User: The target is thioredoxin 1 from Peptococcus: MMNISEMDQALFDERIQNNKETCIIVFTKESCNVCRKLEPIVDKLAAEYTAENKPVQFYHMDVLQPDARKIFKSWKLVGVPQTVFIREGEYVDALPGALNEAILRKEIDALINPKESFVDRLKGLFK

The starting minibinder: MEDSPEELAALRESLARFKYKFILVNTGDPELAERVVRSFERAARRNPTIEALFEVFERQMGEAGYPANDDFDLIYI

In silico complex, binder last:
Amino acid sequence: MMNISEMDQALFDERIQNNKETCIIVFTKESCNVCRKLEPIVDKLAAEYTAENKPVQFYHMDVLQPDARKIFKSWKLVGVPQTVFIREGEYVDALPGALNEAILRKEIDALINPKESFVDRLKGLFK
Amino acid sequence: MEDSPEELAALRESLARFKYKFILVNTGDPELAERVVRSFERAARRNPTIEALFEVFERQMGEAGYPANDDFDLIYI
């Protein structure tokens, strides 16, 4: 992925824990065919949002790496691909599967816009 | 792999949460997602190993039109 930074434990600690970033983390593995469908969509959105100076960063983690596996387990995730949404350093939610562009755009925009929290939108979605 | 009742219960919860979100995202139907999760939870209680839980999960997803490796890939860690 050209427009997405690879995240390790050190970068996670700096950007998420210390700096309280708002970001997307995509968890994949190499042998995951469906992950190959999601990756180009997220990469395209990362390029677009960066070019528009949107206040969101995009990261990738390989779930088979020890750092990623530990973080993945801490969020009780069990499958890939996962798109994880972090708002101001806090885990908001994770959405599984090859999300289409419309869903990703909608959820990323809601993450950026502080009028309604991502958690509050998901509570309404599950009612 | 963990064999304790507590670890199996946690895995069932994680799988149920994955299934709920996956069905909801793919169909937009929260009532369907709830029914599918309840069906999984009933079947999961009869399958007390990690391997059996993954098999039930994958079989039910395949029957719903979402075969493993085409639409998701499970990782137990």

Model: Every structure and binding effect here is a model's prediction, untested by any assay.

User: If I swap the binder's lysine 21 to arginine and asparagine 69 to isoleucine, does binding go down?

Model: Yes, predicted binding drops sharply. Lys21 pairs with the target's Asp93, hydrogen-bonds to its Ala94 backbone and rests on its Pro96, while Asn69 only grazes the target. The candidate cannot be placed reliably, so the cause is unclear.

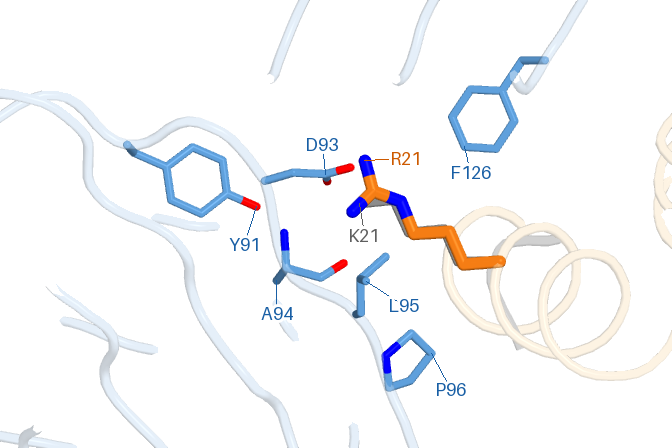
Lysine 21 to arginine, overlaid on the earlier pose near Asp93, Ala94 and Pro96, with the old side chain gray, the new orange and target residues blue. In every panel, a dashed line is a polar contact in that particular model; some don't hold up in repeat predictions, and the text doesn't count them.

User: With alanine 10 to aspartate and phenylalanine 22 to leucine, is the candidate a poorer binder than the incumbent?

Model: No, it is predicted to bind better, and becomes the incumbent. Ala10 had no lasting contact, whereas Asp10 forms a salt bridge with the target's Lys76. Leu22, on the same helix, keeps the target's Pro96 but gives up Gly97. The charge pair plausibly helps, though neither swap is tried alone.

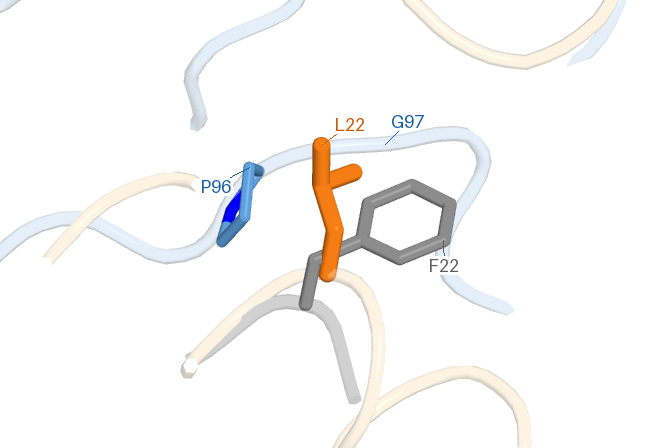
Phenylalanine 22 to leucine, beside the target's Pro96 and Gly97.

User: Claim: asparagine 69 to tyrosine with isoleucine 77 to tryptophan leaves binding about equal. True or false?

Model: False; modelled binding is far worse. In the binder's loop, Trp77 lies against the target's Arg69, Phe72 and Lys73, where isoleucine made little contact, while Tyr69 sits free. Added bulk may poorly suit that positively charged patch.

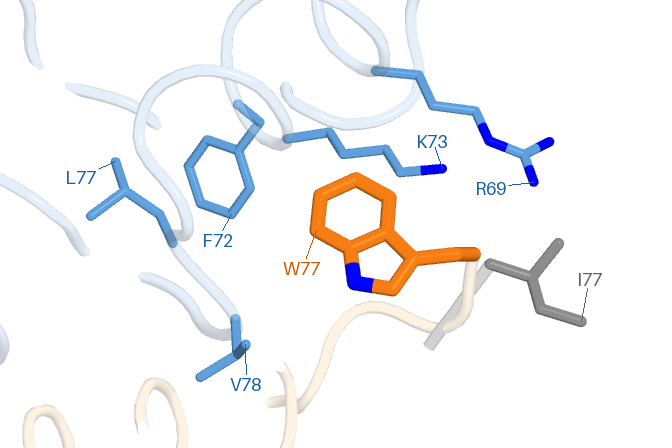
Isoleucine 77 to tryptophan, by the target's Arg69, Phe72 and Lys73.

User: Are aspartate 73 to isoleucine and leucine 74 to tyrosine tolerated without loss of affinity?

Model: No, much predicted affinity is lost. Ile73 touches the target's Lys29 and Val80, but lacks aspartate's salt bridge to the former and backbone hydrogen bond to the latter, suggesting a disturbed loop. Tyr74, like leucine, only skims the target.

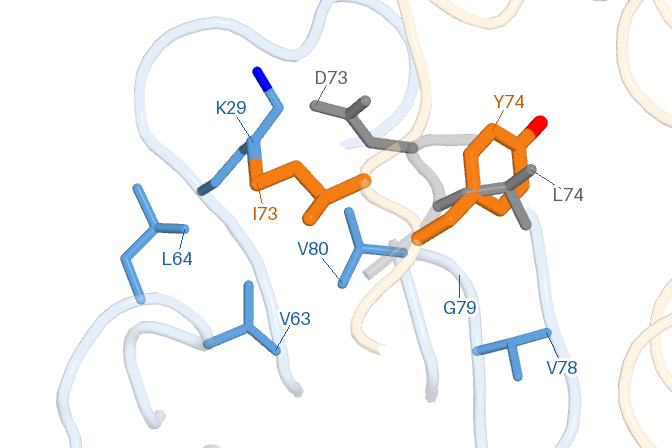
Aspartate 73 to isoleucine and leucine 74 to tyrosine near the target's Lys29, Val78 and Val80, with the old binder overlaid on the new pose.

User: Does aspartate 73 to leucine with isoleucine 75 to tryptophan strengthen, weaken or preserve binding?

Model: It weakens it greatly, by this estimate. Leu73 loses hold of the target. Ile75 nestled among the target's Val63, Phe72 and Val80, bonding backbone to backbone with Val78; Trp75 loses that bond and reaches toward Leu64. The ring is probably too large to sit as isoleucine does.

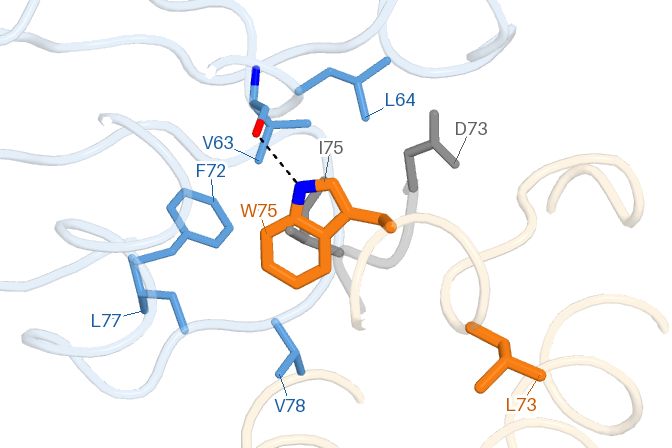
Isoleucine 75 to tryptophan and aspartate 73 to leucine near the target's Val63, Leu64 and Phe72, with the old binder overlaid on the new pose.

User: Would tyrosine 20 to phenylalanine and valine 25 to arginine disrupt binding?

Model: Yes, predicted binding suffers. Phe20 drops tyrosine's contacts with the target's Leu125 and Phe126. Arg25 meets the target's Leu99 as valine did, but brings a charge that may be unwelcome on this oily surface.

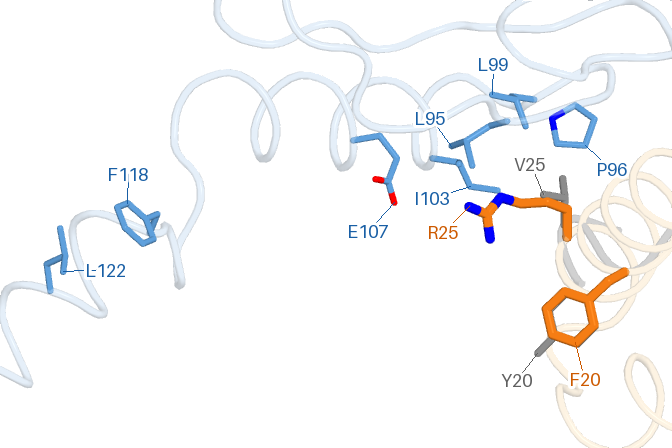
Valine 25 to arginine and tyrosine 20 to phenylalanine, near the target's Leu95, Leu99 and Phe118.

User: If I introduce lysine 21 to tyrosine and aspartate 73 to methionine, does binding go down?

Model: Yes, it falls in the model. Tyr21 leans on the target's Leu95 and Pro96 but forfeits the bonds to Asp93 and Ala94. Met73 keeps the backbone bond to the target's Val80 and touches Cys32, without the Lys29 salt bridge. Nonpolar contact apparently does not repay these combined losses.

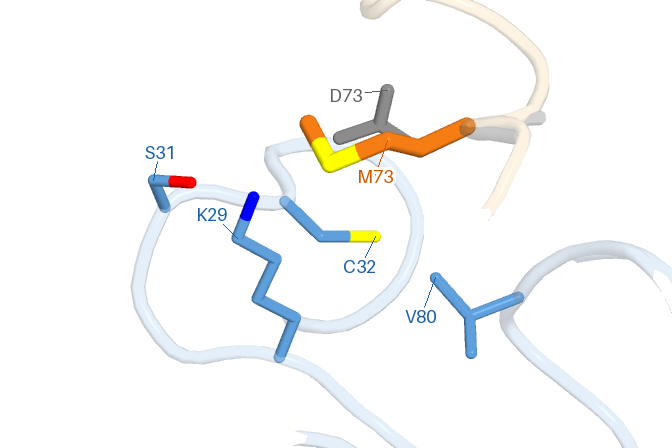
Aspartate 73 to methionine, among the target's Lys29, Cys32 and Val80.

User: Does phenylalanine 72 to alanine with isoleucine 77 to phenylalanine make a poorer binder?

Model: Yes, a poorer one is predicted. Binder position 72 stays peripheral, while Phe77 settles against the target's Val63, Arg69 and Phe72. Again a ring at 77 adds contact without the candidate benefiting, though removing the binder's Phe72 could also unsettle its loop.

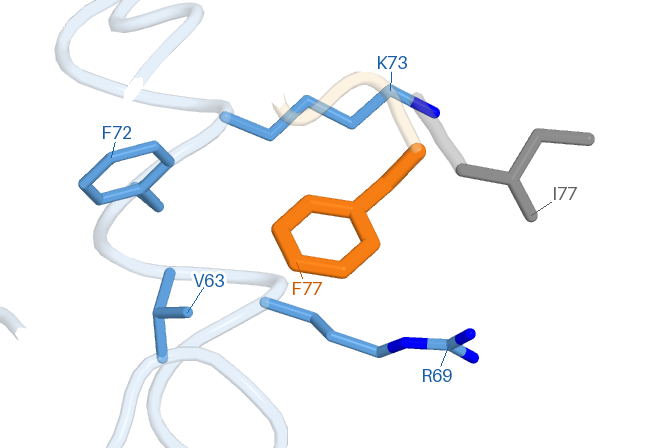
Isoleucine 77 to phenylalanine, by the target's Val63, Arg69 and Phe72.

User: True or false: leucine 15 to isoleucine with tyrosine 76 to leucine binds about as well as the incumbent?

Model: False; computed binding is much worse. Ile15 nearly loses leucine's contact with the target's Val78, perhaps because it branches closer to the backbone. Neither residue at binder position 76 engages the target steadily, so contacts explain little of so large a drop.

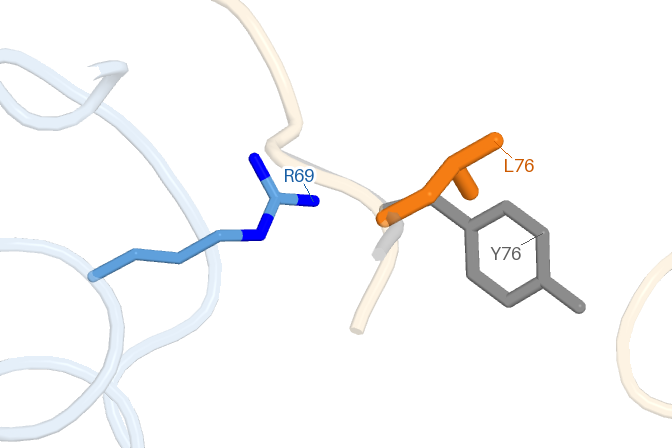
Tyrosine 76 to leucine, near the target's Arg69.

User: Are asparagine 69 to aspartate and phenylalanine 72 to methionine tolerated?

Model: No, expected affinity falls steeply. Before and after, these loop positions only brush the target around Asn33, Val34 and Val80. The contacts offer no explanation.

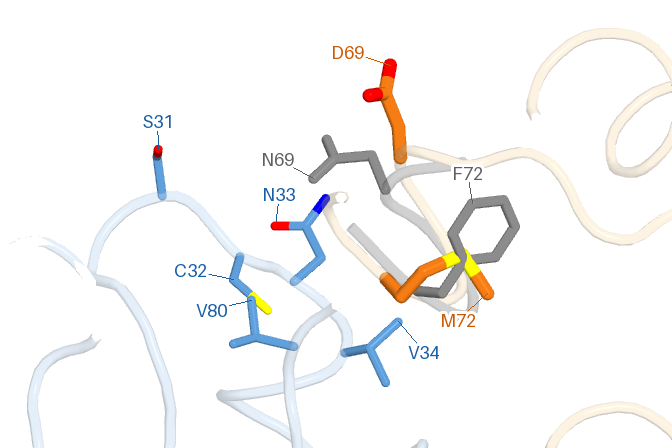
Asparagine 69 to aspartate and phenylalanine 72 to methionine, near the target's Asn33, Val34 and Val80.

User: What is your estimate for tyrosine 20 to leucine with asparagine 69 to glutamine: stronger, weaker or preserved?

Model: Preserved, by this estimate, and the incumbent stays. Gln69 remains marginal beside the target's Asn33. Leu20 lets go of the target's Leu125 and Phe126, so those contacts seem dispensable, which casts suspicion on Arg25 in the earlier pair.

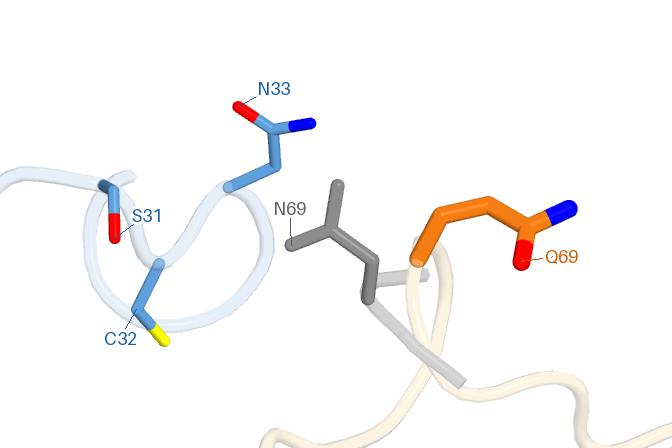
Asparagine 69 to glutamine, near the target's Cys32 and Asn33.

User: Would arginine 17 to valine and valine 25 to methionine disrupt binding?

Model: No, predicted binding looks undisturbed, and neither swap is kept. Val17 loses arginine's contact with the target's Phe126, while Met25 reaches beyond Leu99 to Leu95 and Phe126. Position 25 seems to accept a longer nonpolar chain, though loss and gain may cancel.

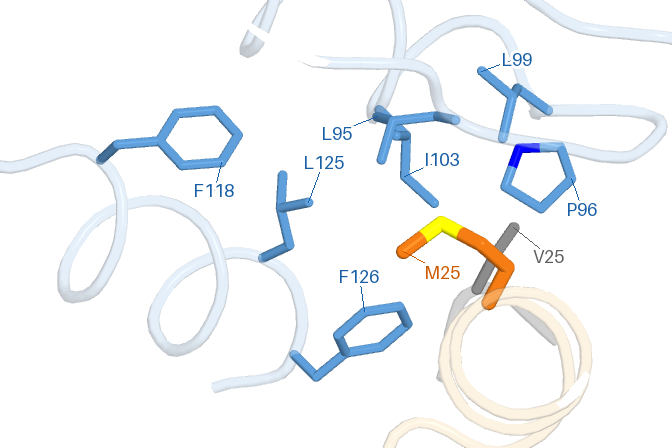
Valine 25 to methionine, among the target's Leu95, Leu99 and Phe126.

User: If I make aspartate 73 to valine and isoleucine 77 to aspartate, does binding go down?

Model: No, predicted binding goes up, making this the incumbent. Val73 trades the salt bridge to the target's Lys29 for nonpolar contact with Cys32 and Val80, keeping its backbone bond. Asp77 forms salt bridges with the target's Arg69 and Lys73, and the binder's Asn69 now hydrogen-bonds to the target's Asn33. Compact shape at 73 and complementary charge at 77 may both contribute.

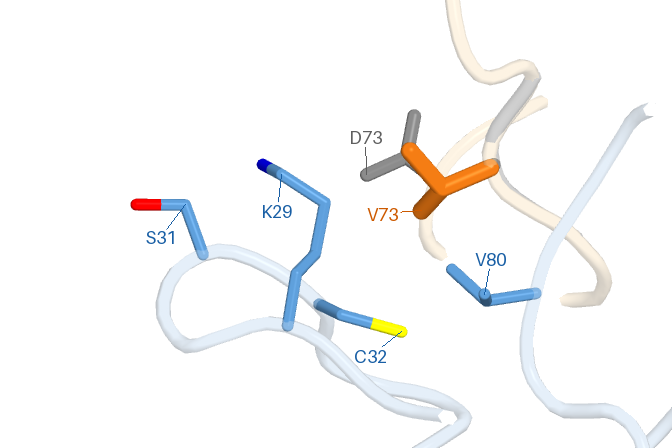
Aspartate 73 to valine, among the target's Lys29, Cys32 and Val80.

User: Is the candidate with leucine 22 to valine and leucine 74 to phenylalanine a poorer binder?

Model: Yes, far poorer in the model. Val22 still meets the target's Pro96 and Phe74 hardly reaches its Val78, but the binder shifts and Asn69 loses the target's Asn33. As with tyrosine, a ring at 74 may distort the loop.

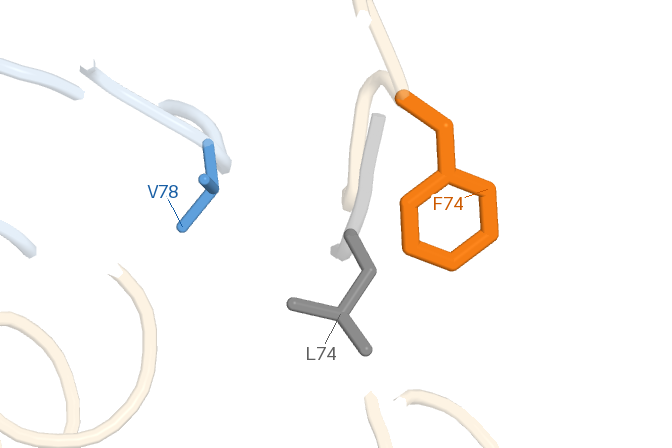
Leucine 74 to phenylalanine near the target's Val78, with the old binder overlaid on the new pose.

User: Claim: glutamate 31 to alanine with aspartate 70 to glutamate binds about equally. True or false?

Model: False; it is predicted to bind far worse, with no dependable placement. Glu31, on the second helix, had no stable target contact, and Asp70 bonded to the target's Lys37 through its backbone. These contacts do not explain the loss.

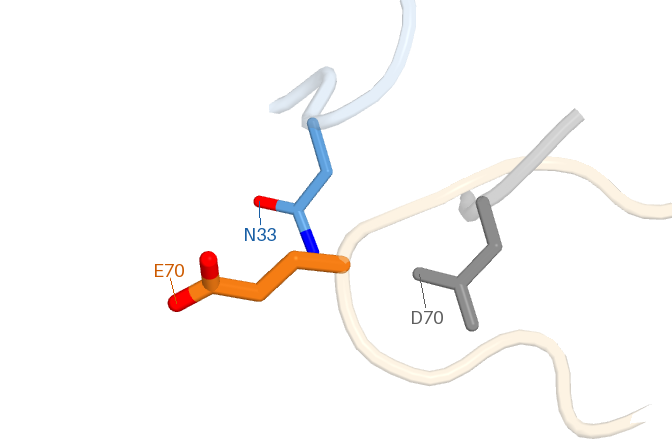
Aspartate 70 to glutamate, overlaid on the earlier pose near the target's Asn33.

User: Are phenylalanine 18 to tryptophan and valine 73 to asparagine tolerated?

Model: No, modelled affinity drops heavily. Trp18 covers the target's Val78, Gly79 and Pro96 as phenylalanine did, and Asn73 adds a hydrogen bond to its Lys29. Yet backbone bonds from the binder's Asn69 to Asn33 and Tyr76 to Arg69 disappear, suggesting a less well seated loop.

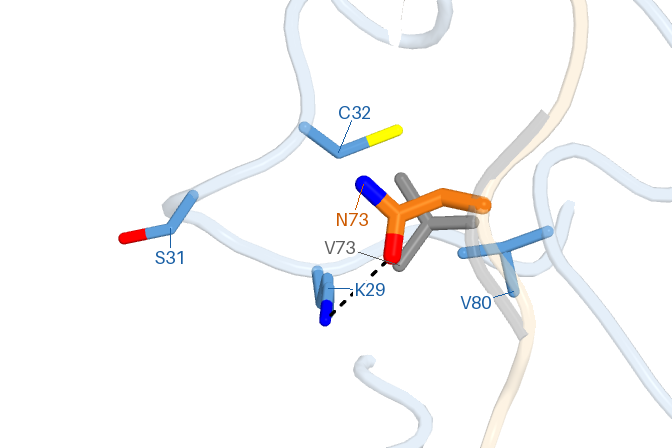
Valine 73 to asparagine, among the target's Lys29, Cys32 and Val80.

User: Does phenylalanine 18 to histidine with asparagine 69 to glutamine strengthen, weaken or preserve binding?

Model: It weakens it severely, by this estimate, leaving the pose uncertain. Polar histidine may suit the target's Val78 and Pro96 poorly. Glutamine seemed harmless earlier, but Asn69 now bonds to the backbone of the target's Asn33 and Val34, so either swap could matter.

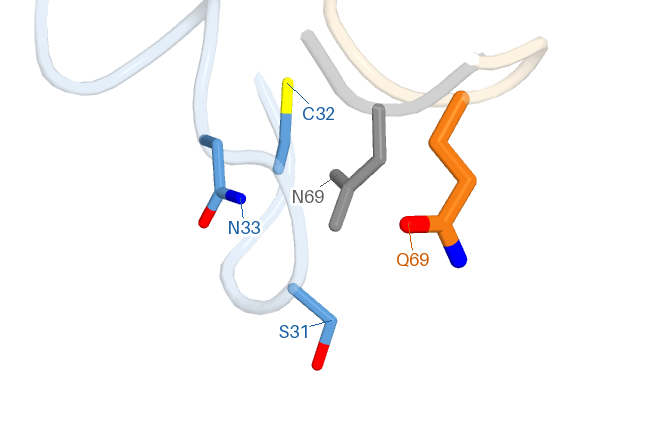
Asparagine 69 to glutamine, overlaid on the earlier pose near the target's Cys32 and Asn33.

User: Which design is best overall?

Model: The incumbent carrying Asp10, Leu22, Val73 and Asp77, predicted to bind far better than the start: MEDSPEELADLRESLARFKYKLILVNTGDPELAERVVRSFERAARRNPTIEALFEVFERQMGEAGYPANDDFVLIYD

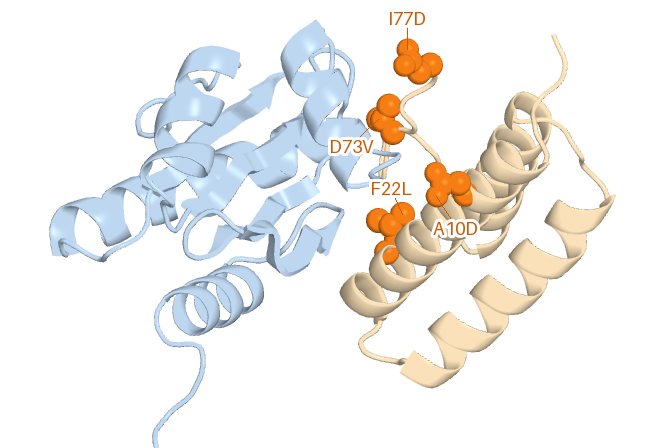
The final complex, target pale blue and binder pale orange, with side chains that differ from the start as orange spheres.

User: What does this target want from a binder?

Model: The predictions favor nonpolar contacts flanked by matched charges. On the binder's first helix, Leu15, Phe18, Leu22 and Val25 cover the target's Val78, Pro96 and Leu99, while Asp10 and Lys21 pair with its Lys76 and Asp93. In the loop, compact Val73 and Ile75 bond backbone to backbone with the target's Val80 and Val78, Asn69 holds its Asn33, and acidic Asp77 meets its Arg69 and Lys73.

They argue against aromatic rings at binder positions 74, 75 and 77, arginine at 25, and replacing Phe18 or Lys21. Since every swap comes paired, these single-position preferences remain inferences.